The target is a DUF7660 domain-containing protein from Enterobacter; the chain shown may be only one domain of it. "DUF" marks a domain of unknown function.

Target sequence: MNTKGINTRDDFIKFLENLSSNSRNNLSEWESKDLPSYFESMASWVEDMDGYYLNQKLPVPENVNWTFIADILMAARVYE

The site is mostly helical. It runs from Glu40 to Asn55, with Ala75 and Val78 on a later helix and Glu31, Tyr79 and Glu80 in loops. Its surface is strongly acidic (Glu31, Glu40, Glu47, Asp48, Asp50, Glu80), but it also offers aromatic and greasy patches around Trp45, Tyr52, Leu54, Ala75, Val78 and Tyr79. Ser44, Gly51 and Asn55 add small or polar spots.

The binder is an 82-residue minibinder that meets this site with its first two helices and the loop after them.

Starting binder, the first reference: SEPLIRRFFRHAVRKAIEAVISKKKEGGSKEEIKAVVEKGLKRAKRRAKYWKPVFTDEEDKEVIEEAYEEAASFLRRLLDLV

Co-folded model of the target and the binder:
Amino acid sequence: MNTKGINTRDDFIKFLENLSSNSRNNLSEWESKDLPSYFESMASWVEDMDGYYLNQKLPVPENVNWTFIADILMAARVYE
Amino acid sequence: SEPLIRRFFRHAVRKAIEAVISKKKEGGSKEEIKAVVEKGLKRAKRRAKYWKPVFTDEEDKEVIEEAYEEAASFLRRLLDLV
């Protein structure tokens, strides 16, 4: 599961449905096992996210977009 | 990339220190405070695991390991003091 190509509302809806299924079927692979932990992980990753974009020679997002939200949600599964 | 990488672990250490201070303020037991520090050690290890595949340059991977070891060393000393 990756965030490349998540550019539209419909892409993001499908992404969320897949993430929901993944959390049910593969929770053992998630470090964030509950909602409070997941939200804390989101905050932590957003604090550190510049490294993710700059290493790929991509601009650090200044505005919210579908790909950026998907990046946060994917990272929060395992970042603390 | 070295300054960015070192920030990931400085942030992890800061969070651990803040959590220890908060637990002490609530009157947490020695065991509860030790558990907070151990959680900080796990956090640092998870950050190293997360960032290694993100950075493809071997020098960056070495900085990640070095920064992780420095953070872990600090937190292990903190664990012994609480």

Structures and outcomes alike are computed, not measured: the effect of each replacement is read from how a structure prediction model scores the interface. Each mutant is compared with the reference, the best design so far, and takes its place only if it is predicted to be better.

Problem: Could I trouble you to assess whether p.His11Asn with p.Arg47Gln turns this binder into a better or a worse binder?

Solution: A much worse binder, by prediction, so the reference stands. In helix 1, His11 packs against the target's Glu47 and hydrogen-bonds to Asp48; Asn11 keeps only the hydrogen bond. In helix 2, Arg47 forms a salt bridge with the target's Asp48, lies against Tyr79 and hydrogen-bonds to the backbone of Glu80. Gln47 retains only the Tyr79 contact. Glutamine carries no charge, which probably hurts beside an acidic residue, though the two replacements cannot be separated here.

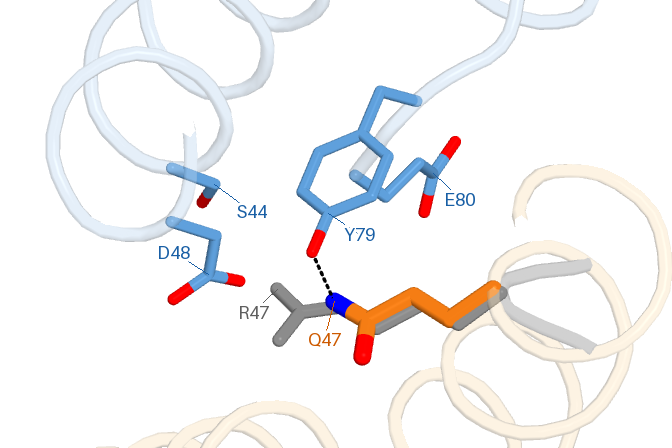
Close-up of p.Arg47Gln, with the old side chain in gray, the new one in orange and the target's Ser44, Asp48, Tyr79 and Glu80 in blue. In every panel, a dashed line is a polar contact in that particular model; the text counts only contacts that most of the models share.

Problem: Is the p.Asp60Lys variant worth pursuing for binding?

Solution: No, it is predicted to bind far worse. Asp60 sits in helix 3, at the edge of the interface, where it makes only marginal contact with the target's Asn55. The model cannot place Lys60 reliably against the target. So slight a contact does not explain so large a loss, and the cause stays open. The reference is unchanged.

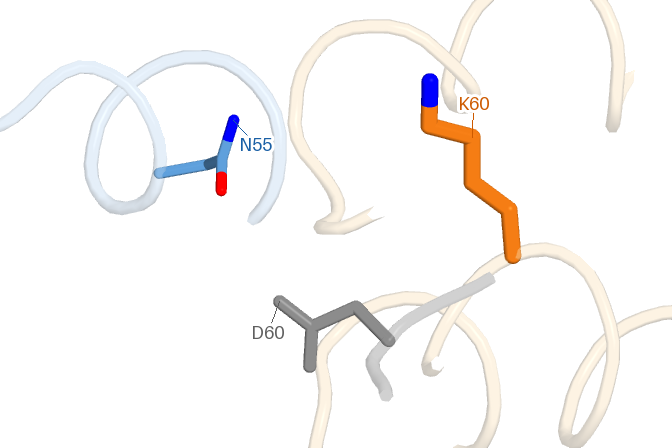
Close-up of p.Asp60Lys, laid onto the earlier design's pose, with the target's Asn55 drawn.

Problem: Does the p.Arg46Trp, p.Arg47Ala variant outperform the reference at binding?

Solution: No, it is predicted to underperform by a wide margin. Both residues belong to helix 2. Arg46 forms salt bridges with the target's Glu31 and Glu80 and packs against both, while Arg47 reaches Asp48, Tyr79 and the backbone of Glu80. Neither Trp46 nor Ala47 has a dependable predicted position. The pair removes two positive charges facing acidic residues, a likely reason for the drop, but the mutant does not show which loss matters more. The reference stays.

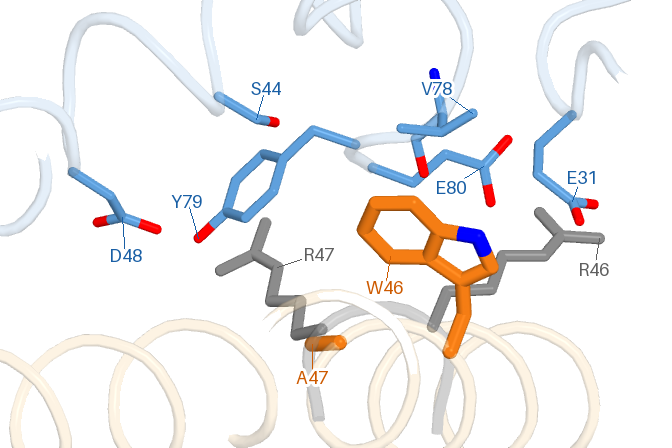
Close-up of p.Arg46Trp and p.Arg47Ala, laid onto the earlier design's pose, with the target's Glu31, Ser44, Asp48, Val78, Tyr79 and Glu80 drawn.

Problem: Would the p.Phe8Trp, p.Arg47Phe variant be a stronger or a weaker candidate for binding the target?

Solution: Much weaker, according to the prediction. Phe8, in helix 1, packs against the target's Asp48 and Gly51. Arg47 holds its salt bridge to Asp48 and its contacts with Tyr79 and Glu80. In the mutant, neither Trp8 nor Phe47 is placed with confidence. An uncharged phenylalanine cannot pair with Asp48 as arginine does, which may contribute, but the larger Trp8 changes at the same time. The reference is kept.

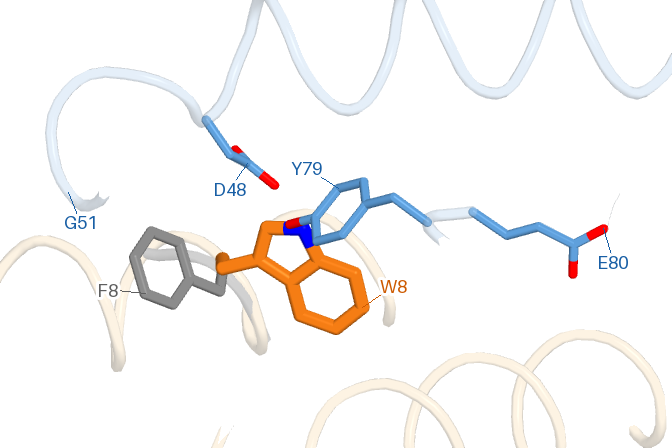
Close-up of p.Phe8Trp, laid onto the earlier design's pose, with the target's Asp48, Gly51, Tyr79 and Glu80 drawn.

Problem: Could I trouble you to assess whether p.Phe8Leu with p.Lys42Arg turns this binder into a better or a worse binder?

Solution: A better binder, by prediction, and the new reference. Leu8 still packs against the target's Asp48 but gives up Phe8's contact with Gly51. Residue 42, in helix 2, has no steady target contact as either lysine or arginine. Nearby, the binder's Trp51 moves its packing from Gly51 to Asp48, and the backbone of Val54 loses its hydrogen bond to Asn55. The contacts show no clear net gain, so they do not explain the improvement, nor can it be assigned to one replacement.

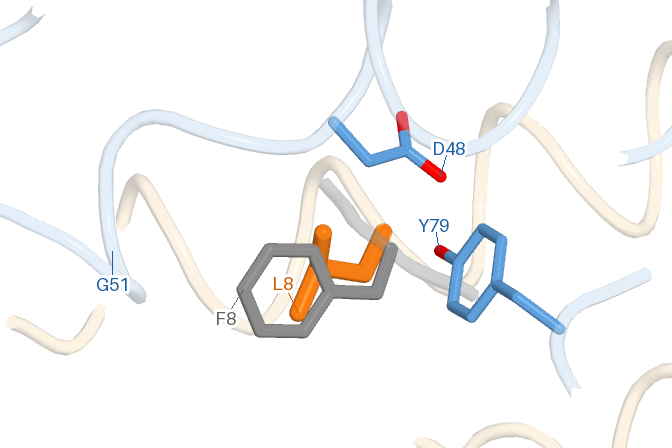
Close-up of p.Phe8Leu, with the target's Asp48, Gly51 and Tyr79 drawn.

Problem: Is the p.Leu8Phe, p.Tyr50Met variant worth pursuing for binding?

Solution: No, it is predicted to bind far worse. The first replacement restores the original Phe8. The second removes Tyr50, a helix 2 residue that hydrogen-bonds to the target's Trp45 and packs against Trp45, Val78 and Tyr79. Neither new side chain settles into a reliable predicted position. Methionine is greasy but lacks tyrosine's hydroxyl and aromatic ring, a plausible cost at this patch, although Phe8 may share the blame. The reference, with Leu8 and Tyr50, remains.

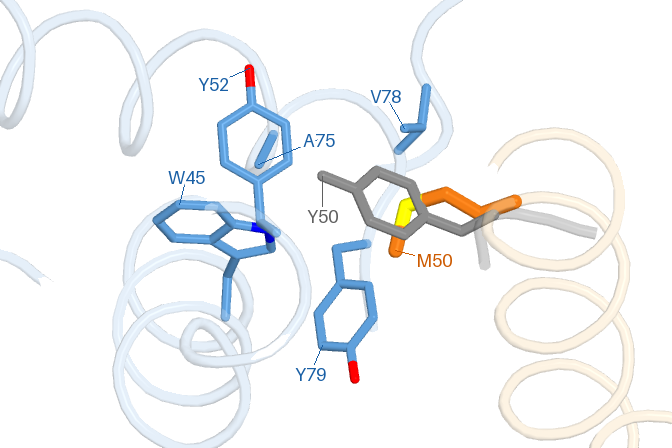
Close-up of p.Tyr50Met, laid onto the earlier design's pose, with the target's Trp45, Tyr52, Ala75, Val78 and Tyr79 drawn.

Problem: Does the p.Arg14Tyr variant outperform the reference at binding?

Solution: No, it is predicted to underperform badly. Arg14, in helix 1, forms a salt bridge with the target's Glu47, whereas Tyr14 has no steady contact with the target. Some contacts appear elsewhere: the binder's Lys39 pairs with Glu40, Tyr50 touches Ala75 and Trp51 packs against Gly51. They do not rescue the mutant. With only one replacement, the loss belongs to position 14, and the missing positive charge opposite Glu47 is the likely reason. The reference stands.

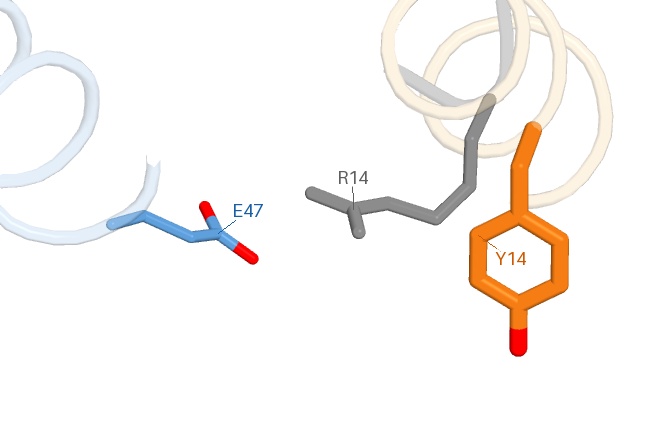
Close-up of p.Arg14Tyr, with the target's Glu47 drawn.

Problem: Would the p.Phe55Thr variant be a stronger or a weaker candidate for binding the target?

Solution: Much weaker, by prediction. The binder's Phe55 lies in the loop after helix 2 and packs against the target's Asn55. Thr55 keeps that packing and even adds a hydrogen bond to Asn55. Leu4 also gains contacts with Gly51 and Leu54, and Tyr50 with Ala75, while Trp51 loses Asp48. A contact tally would not forecast this result. The loss of a broad aromatic side chain is one possible reason. The reference does not change.

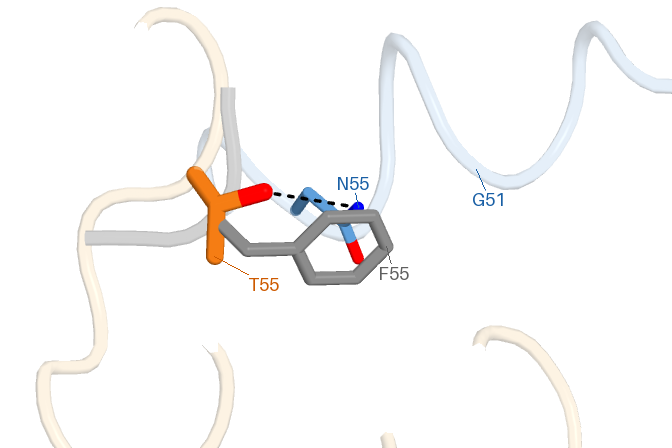
Close-up of p.Phe55Thr, with the target's Gly51 and Asn55 drawn.

Problem: Could I trouble you to assess whether p.Arg47Thr turns this binder into a better or a worse binder?

Solution: A far worse binder, the model predicts. Here Arg47 is replaced alone, so the effect can be assigned to it. The arginine's salt bridge to the target's Asp48, its packing on Tyr79 and its hydrogen bond to the backbone of Glu80 give way to a threonine with no dependable position. Threonine is short and uncharged, so it probably cannot replace an arginine that serves several neighbors at once. The reference keeps Arg47.

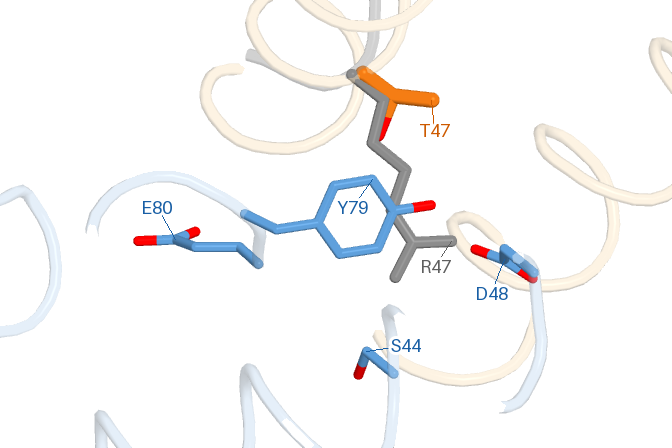
Close-up of p.Arg47Thr, with the target's Ser44, Asp48, Tyr79 and Glu80 drawn.

Problem: Is the p.Lys15Arg, p.Phe55Tyr variant worth pursuing for binding?

Solution: Yes, it is predicted to bind better, and it becomes the reference. In helix 1, Lys15 forms a salt bridge with the target's Glu47. Arg15 keeps it and also packs against and hydrogen-bonds to Ser44. In the loop, Tyr55 packs against the target's Asn55 just as Phe55 did. Trp51 gains packing on Gly51, and Val54 on Asn55. Arginine's larger, still positive head group may help by reaching both Glu47 and Ser44, but the pair was tested together, so the gain cannot be divided.

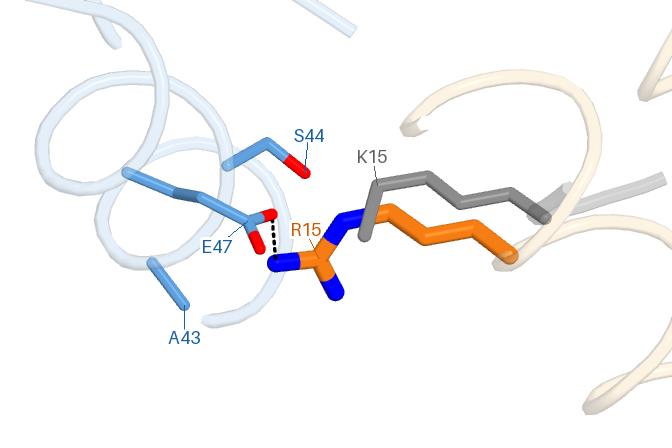
Close-up of p.Lys15Arg, with the target's Ala43, Ser44 and Glu47 drawn.

Problem: Does the p.Arg43Ile, p.Arg46Leu variant outperform the reference at binding?

Solution: No, a large loss is predicted. Both positions are in helix 2. Arg43 forms a salt bridge with the target's Glu40, packs on Glu80 and hydrogen-bonds to its backbone; Arg46 pairs with Glu31 and Glu80. Ile43 and Leu46 have no trustworthy placement. Two greasy side chains in place of two positive ones are a likely mismatch for these glutamates, though the share due to each is unknown. The reference holds.

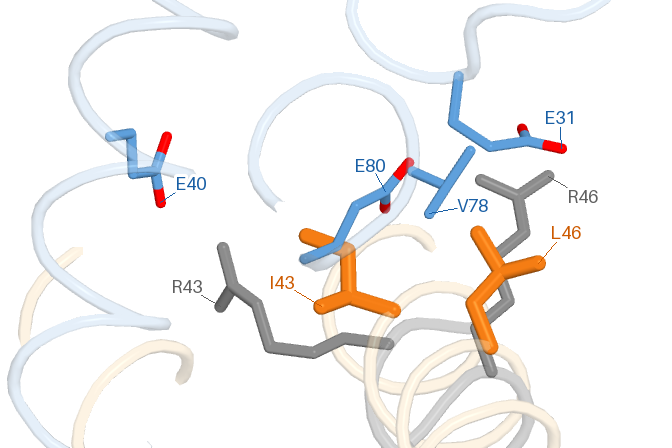
Close-up of p.Arg43Ile and p.Arg46Leu, laid onto the earlier design's pose, with the target's Glu31, Glu40, Val78 and Glu80 drawn.

Problem: Would the p.Arg43Asp, p.Tyr55His variant be a stronger or a weaker candidate for binding the target?

Solution: Much weaker, by prediction. Asp43 replaces an arginine that works against the target's Glu40 and Glu80, and His55 replaces the loop tyrosine that packs on Asn55. The model is unsure where either new side chain goes. Putting a negative charge near two glutamates invites repulsion, a reasonable suspect, but His55 may also contribute. The reference is retained.

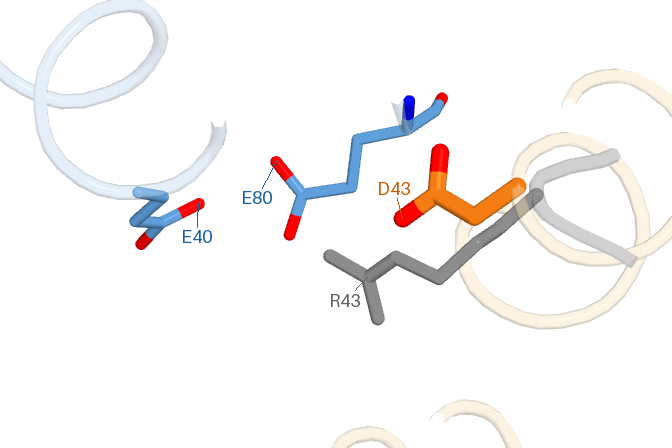
Close-up of p.Arg43Asp, with the target's Glu40 and Glu80 drawn.

Problem: Could I trouble you to assess whether p.Arg15Tyr with p.Tyr50Thr turns this binder into a better or a worse binder?

Solution: A far worse binder, by prediction. Arg15 trades its salt bridge with the target's Glu47 for hydrogen bonds from Tyr15 to Ser44 and Glu47. Tyr50 had touched Trp45, Val78 and Tyr79, with a hydrogen bond to Trp45; Thr50 touches only Tyr79. Trp51 picks up packing on Trp45, but this is not enough. The pair gives up a positive charge and an aromatic ring, and either loss could plausibly matter. The reference remains.

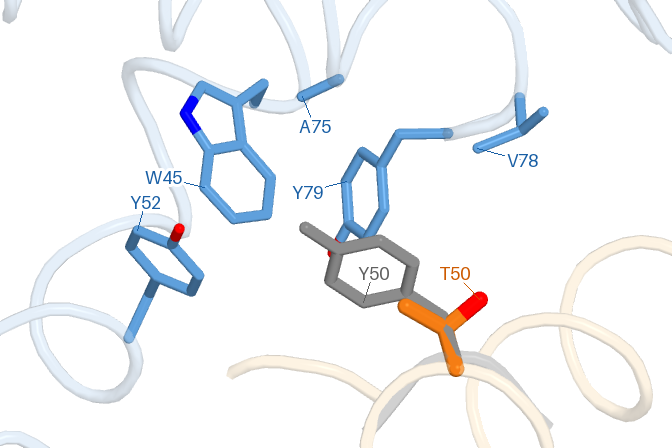
Close-up of p.Tyr50Thr, with the target's Trp45, Tyr52, Ala75, Val78 and Tyr79 drawn.

Problem: Is the p.Arg43Lys variant worth pursuing for binding?

Solution: Yes, it is predicted to bind better, and the mutant becomes the reference. Arg43 had a salt bridge with the target's Glu40, packing on Glu80 and a hydrogen bond to the Glu80 backbone. Lys43 keeps only the packing, while the neighboring Arg47 gains a hydrogen bond to Tyr79. Since this is a single replacement, the gain does belong to position 43. The positive charge is preserved, but the listed contacts do not show why lysine should surpass arginine.

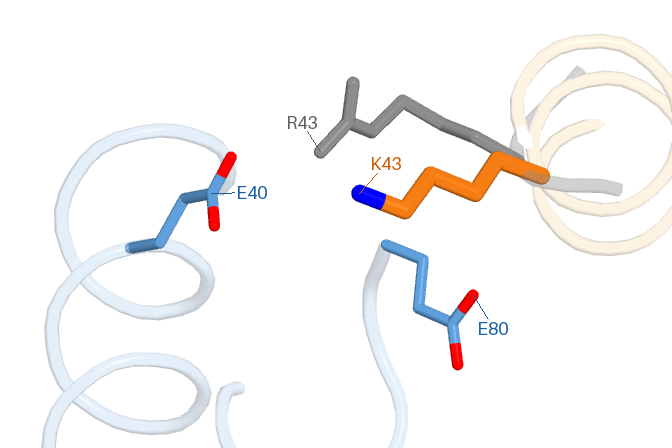
Close-up of p.Arg43Lys, with the target's Glu40 and Glu80 drawn.

Problem: Does the p.Tyr50Lys, p.Val54Leu variant outperform the reference at binding?

Solution: No, it is predicted to fall far behind. Tyr50 contacts the target's Trp45, Val78 and Tyr79, and Val54, near the end of helix 2, packs on Asn55. Neither Lys50 nor Leu54 has a confident position. Lysine's charge is a poor substitute for an aromatic ring among these largely nonpolar neighbors, which may explain part of the loss; Leu54 cannot be judged separately. The reference is unchanged.

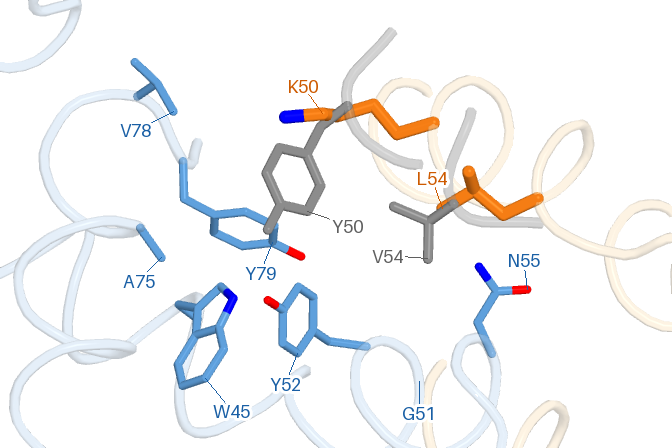
Close-up of p.Tyr50Lys and p.Val54Leu, with the target's Trp45, Gly51, Tyr52, Asn55, Ala75, Val78 and Tyr79 drawn.

Problem: Would the p.Lys43Asp, p.Trp51Gly variant be a stronger or a weaker candidate for binding the target?

Solution: Much weaker, it is predicted. Trp51, in helix 2, packs against the target's Asp48, Gly51, Tyr52 and Tyr79 and hydrogen-bonds to Tyr79. Glycine has no side chain to do any of this. Lys43, which packs on Glu80, becomes a negatively charged aspartate. Neither new residue is placed reliably. Losing the broad tryptophan surface is probably costly, but the charge reversal occurs alongside it. The reference stays.

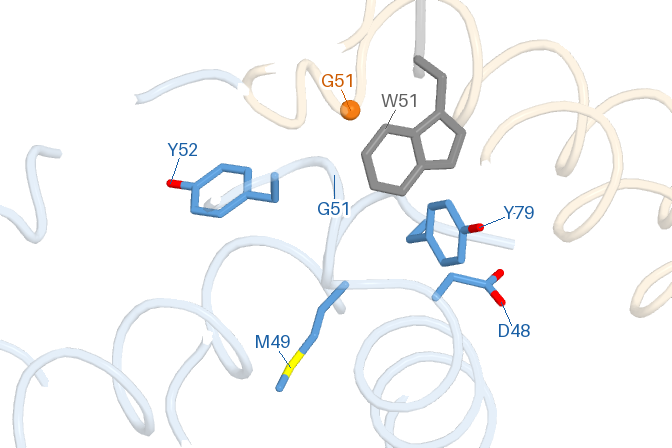
Close-up of p.Trp51Gly, laid onto the earlier design's pose, with the target's Asp48, Met49, Gly51, Tyr52 and Tyr79 drawn.

Problem: Could I trouble you to assess whether p.His11Tyr with p.Tyr55Phe turns this binder into a better or a worse binder?

Solution: A far worse binder, by prediction. Tyr11 still packs on the target's Glu47 but loses His11's hydrogen bond to Asp48. Phe55 keeps the packing on Asn55. Elsewhere, Arg47 loses a hydrogen bond to Ser44, and Val54 its contact with Asn55. The lost polar contact at Asp48 may matter, but the pair leaves the cause unresolved. The reference keeps His11 and Tyr55.

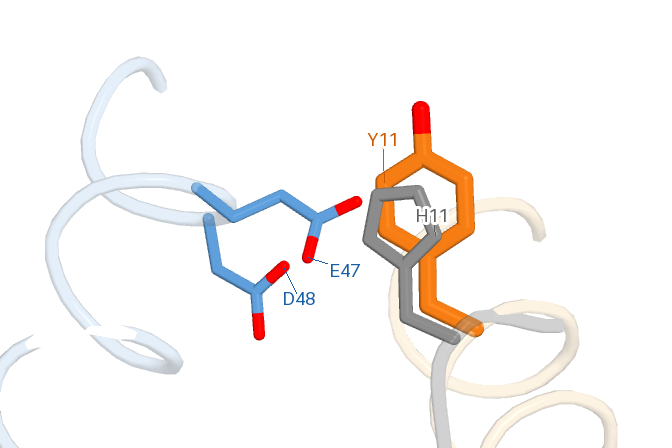
Close-up of p.His11Tyr, with the target's Glu47 and Asp48 drawn.

Problem: Is the p.Arg46His variant worth pursuing for binding?

Solution: No, it is predicted to bind worse, a plain loss rather than a drastic one. Arg46 forms salt bridges with the target's Glu31 and Glu80. His46 still packs on both and hydrogen-bonds to Glu80, but the salt bridges are gone. Arg47 also loses its hydrogen bond to Ser44, and Val54 shifts its packing from Asn55 to Tyr52. Histidine is mostly uncharged near neutral pH, a likely reason it serves less well here. The reference holds.

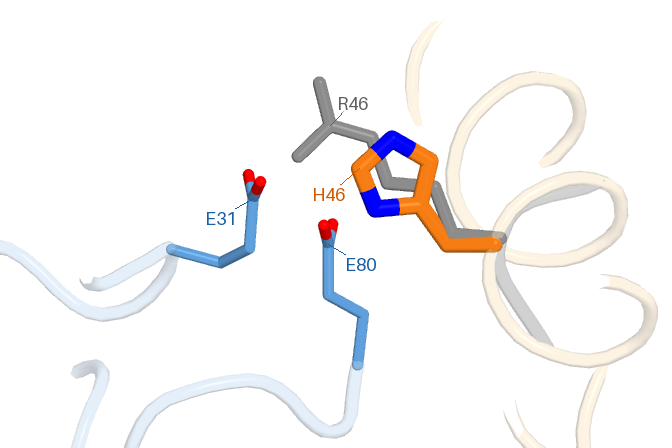
Close-up of p.Arg46His, with the target's Glu31 and Glu80 drawn.

The best design overall is therefore the reference that p.Arg43Lys produced. It differs from the starting binder by p.Phe8Leu, p.Lys15Arg, p.Lys42Arg, p.Arg43Lys and p.Phe55Tyr, and is predicted to be far better than it.

Best design: SEPLIRRLFRHAVRRAIEAVISKKKEGGSKEEIKAVVEKGLRKAKRRAKYWKPVYTDEEDKEVIEEAYEEAASFLRRLLDLV

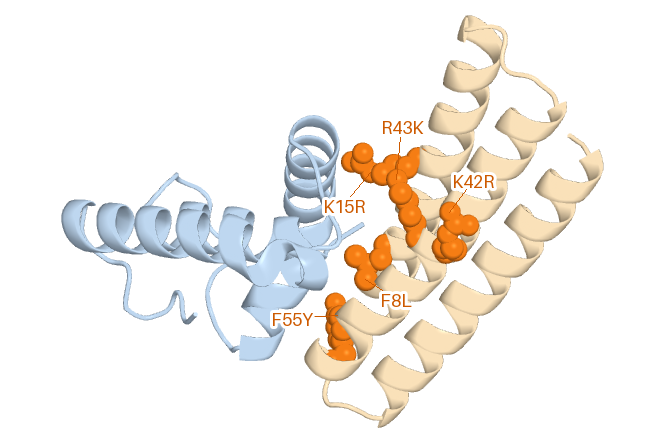
The whole complex, with the target in pale blue, the binder in pale orange and the side chains that differ from the start as orange spheres.

What does this target want from a binder? The predictions favor positive side chains facing its acidic surface. Arg14 and Arg47 have the clearest support, since a single uncharged replacement at either is predicted to be very costly. Arg46 is also favored over histidine, by a smaller margin. Position 43 prefers lysine to arginine, while isoleucine and aspartate appear only in losing pairs. Arg15 arrived in a winning pair, so its own share is unproven.

Between these charges, the predictions favor keeping Tyr50 against Trp45, Val78 and Tyr79, and Trp51 across Asp48, Gly51, Tyr52 and Tyr79. The evidence is consistent but comes only from paired replacements. The same caution applies to His11 beside Glu47 and Asp48, to Val54 near Asn55, and to Leu8 against Asp48. At loop position 55 an aromatic side chain looks preferable to threonine; tyrosine sits in the best design, but its advantage over phenylalanine is not isolated. Asp60 is best left alone, although its contacts do not say why.

What the predictions advise against is removing positive charge opposite the glutamates and Asp48, placing aspartate at position 43, or trading the central aromatic residues for small, flexible or charged ones. Counting contacts is not enough either: Thr55 gains some and is still predicted to fail, while Lys43 loses some and is predicted to improve the binder.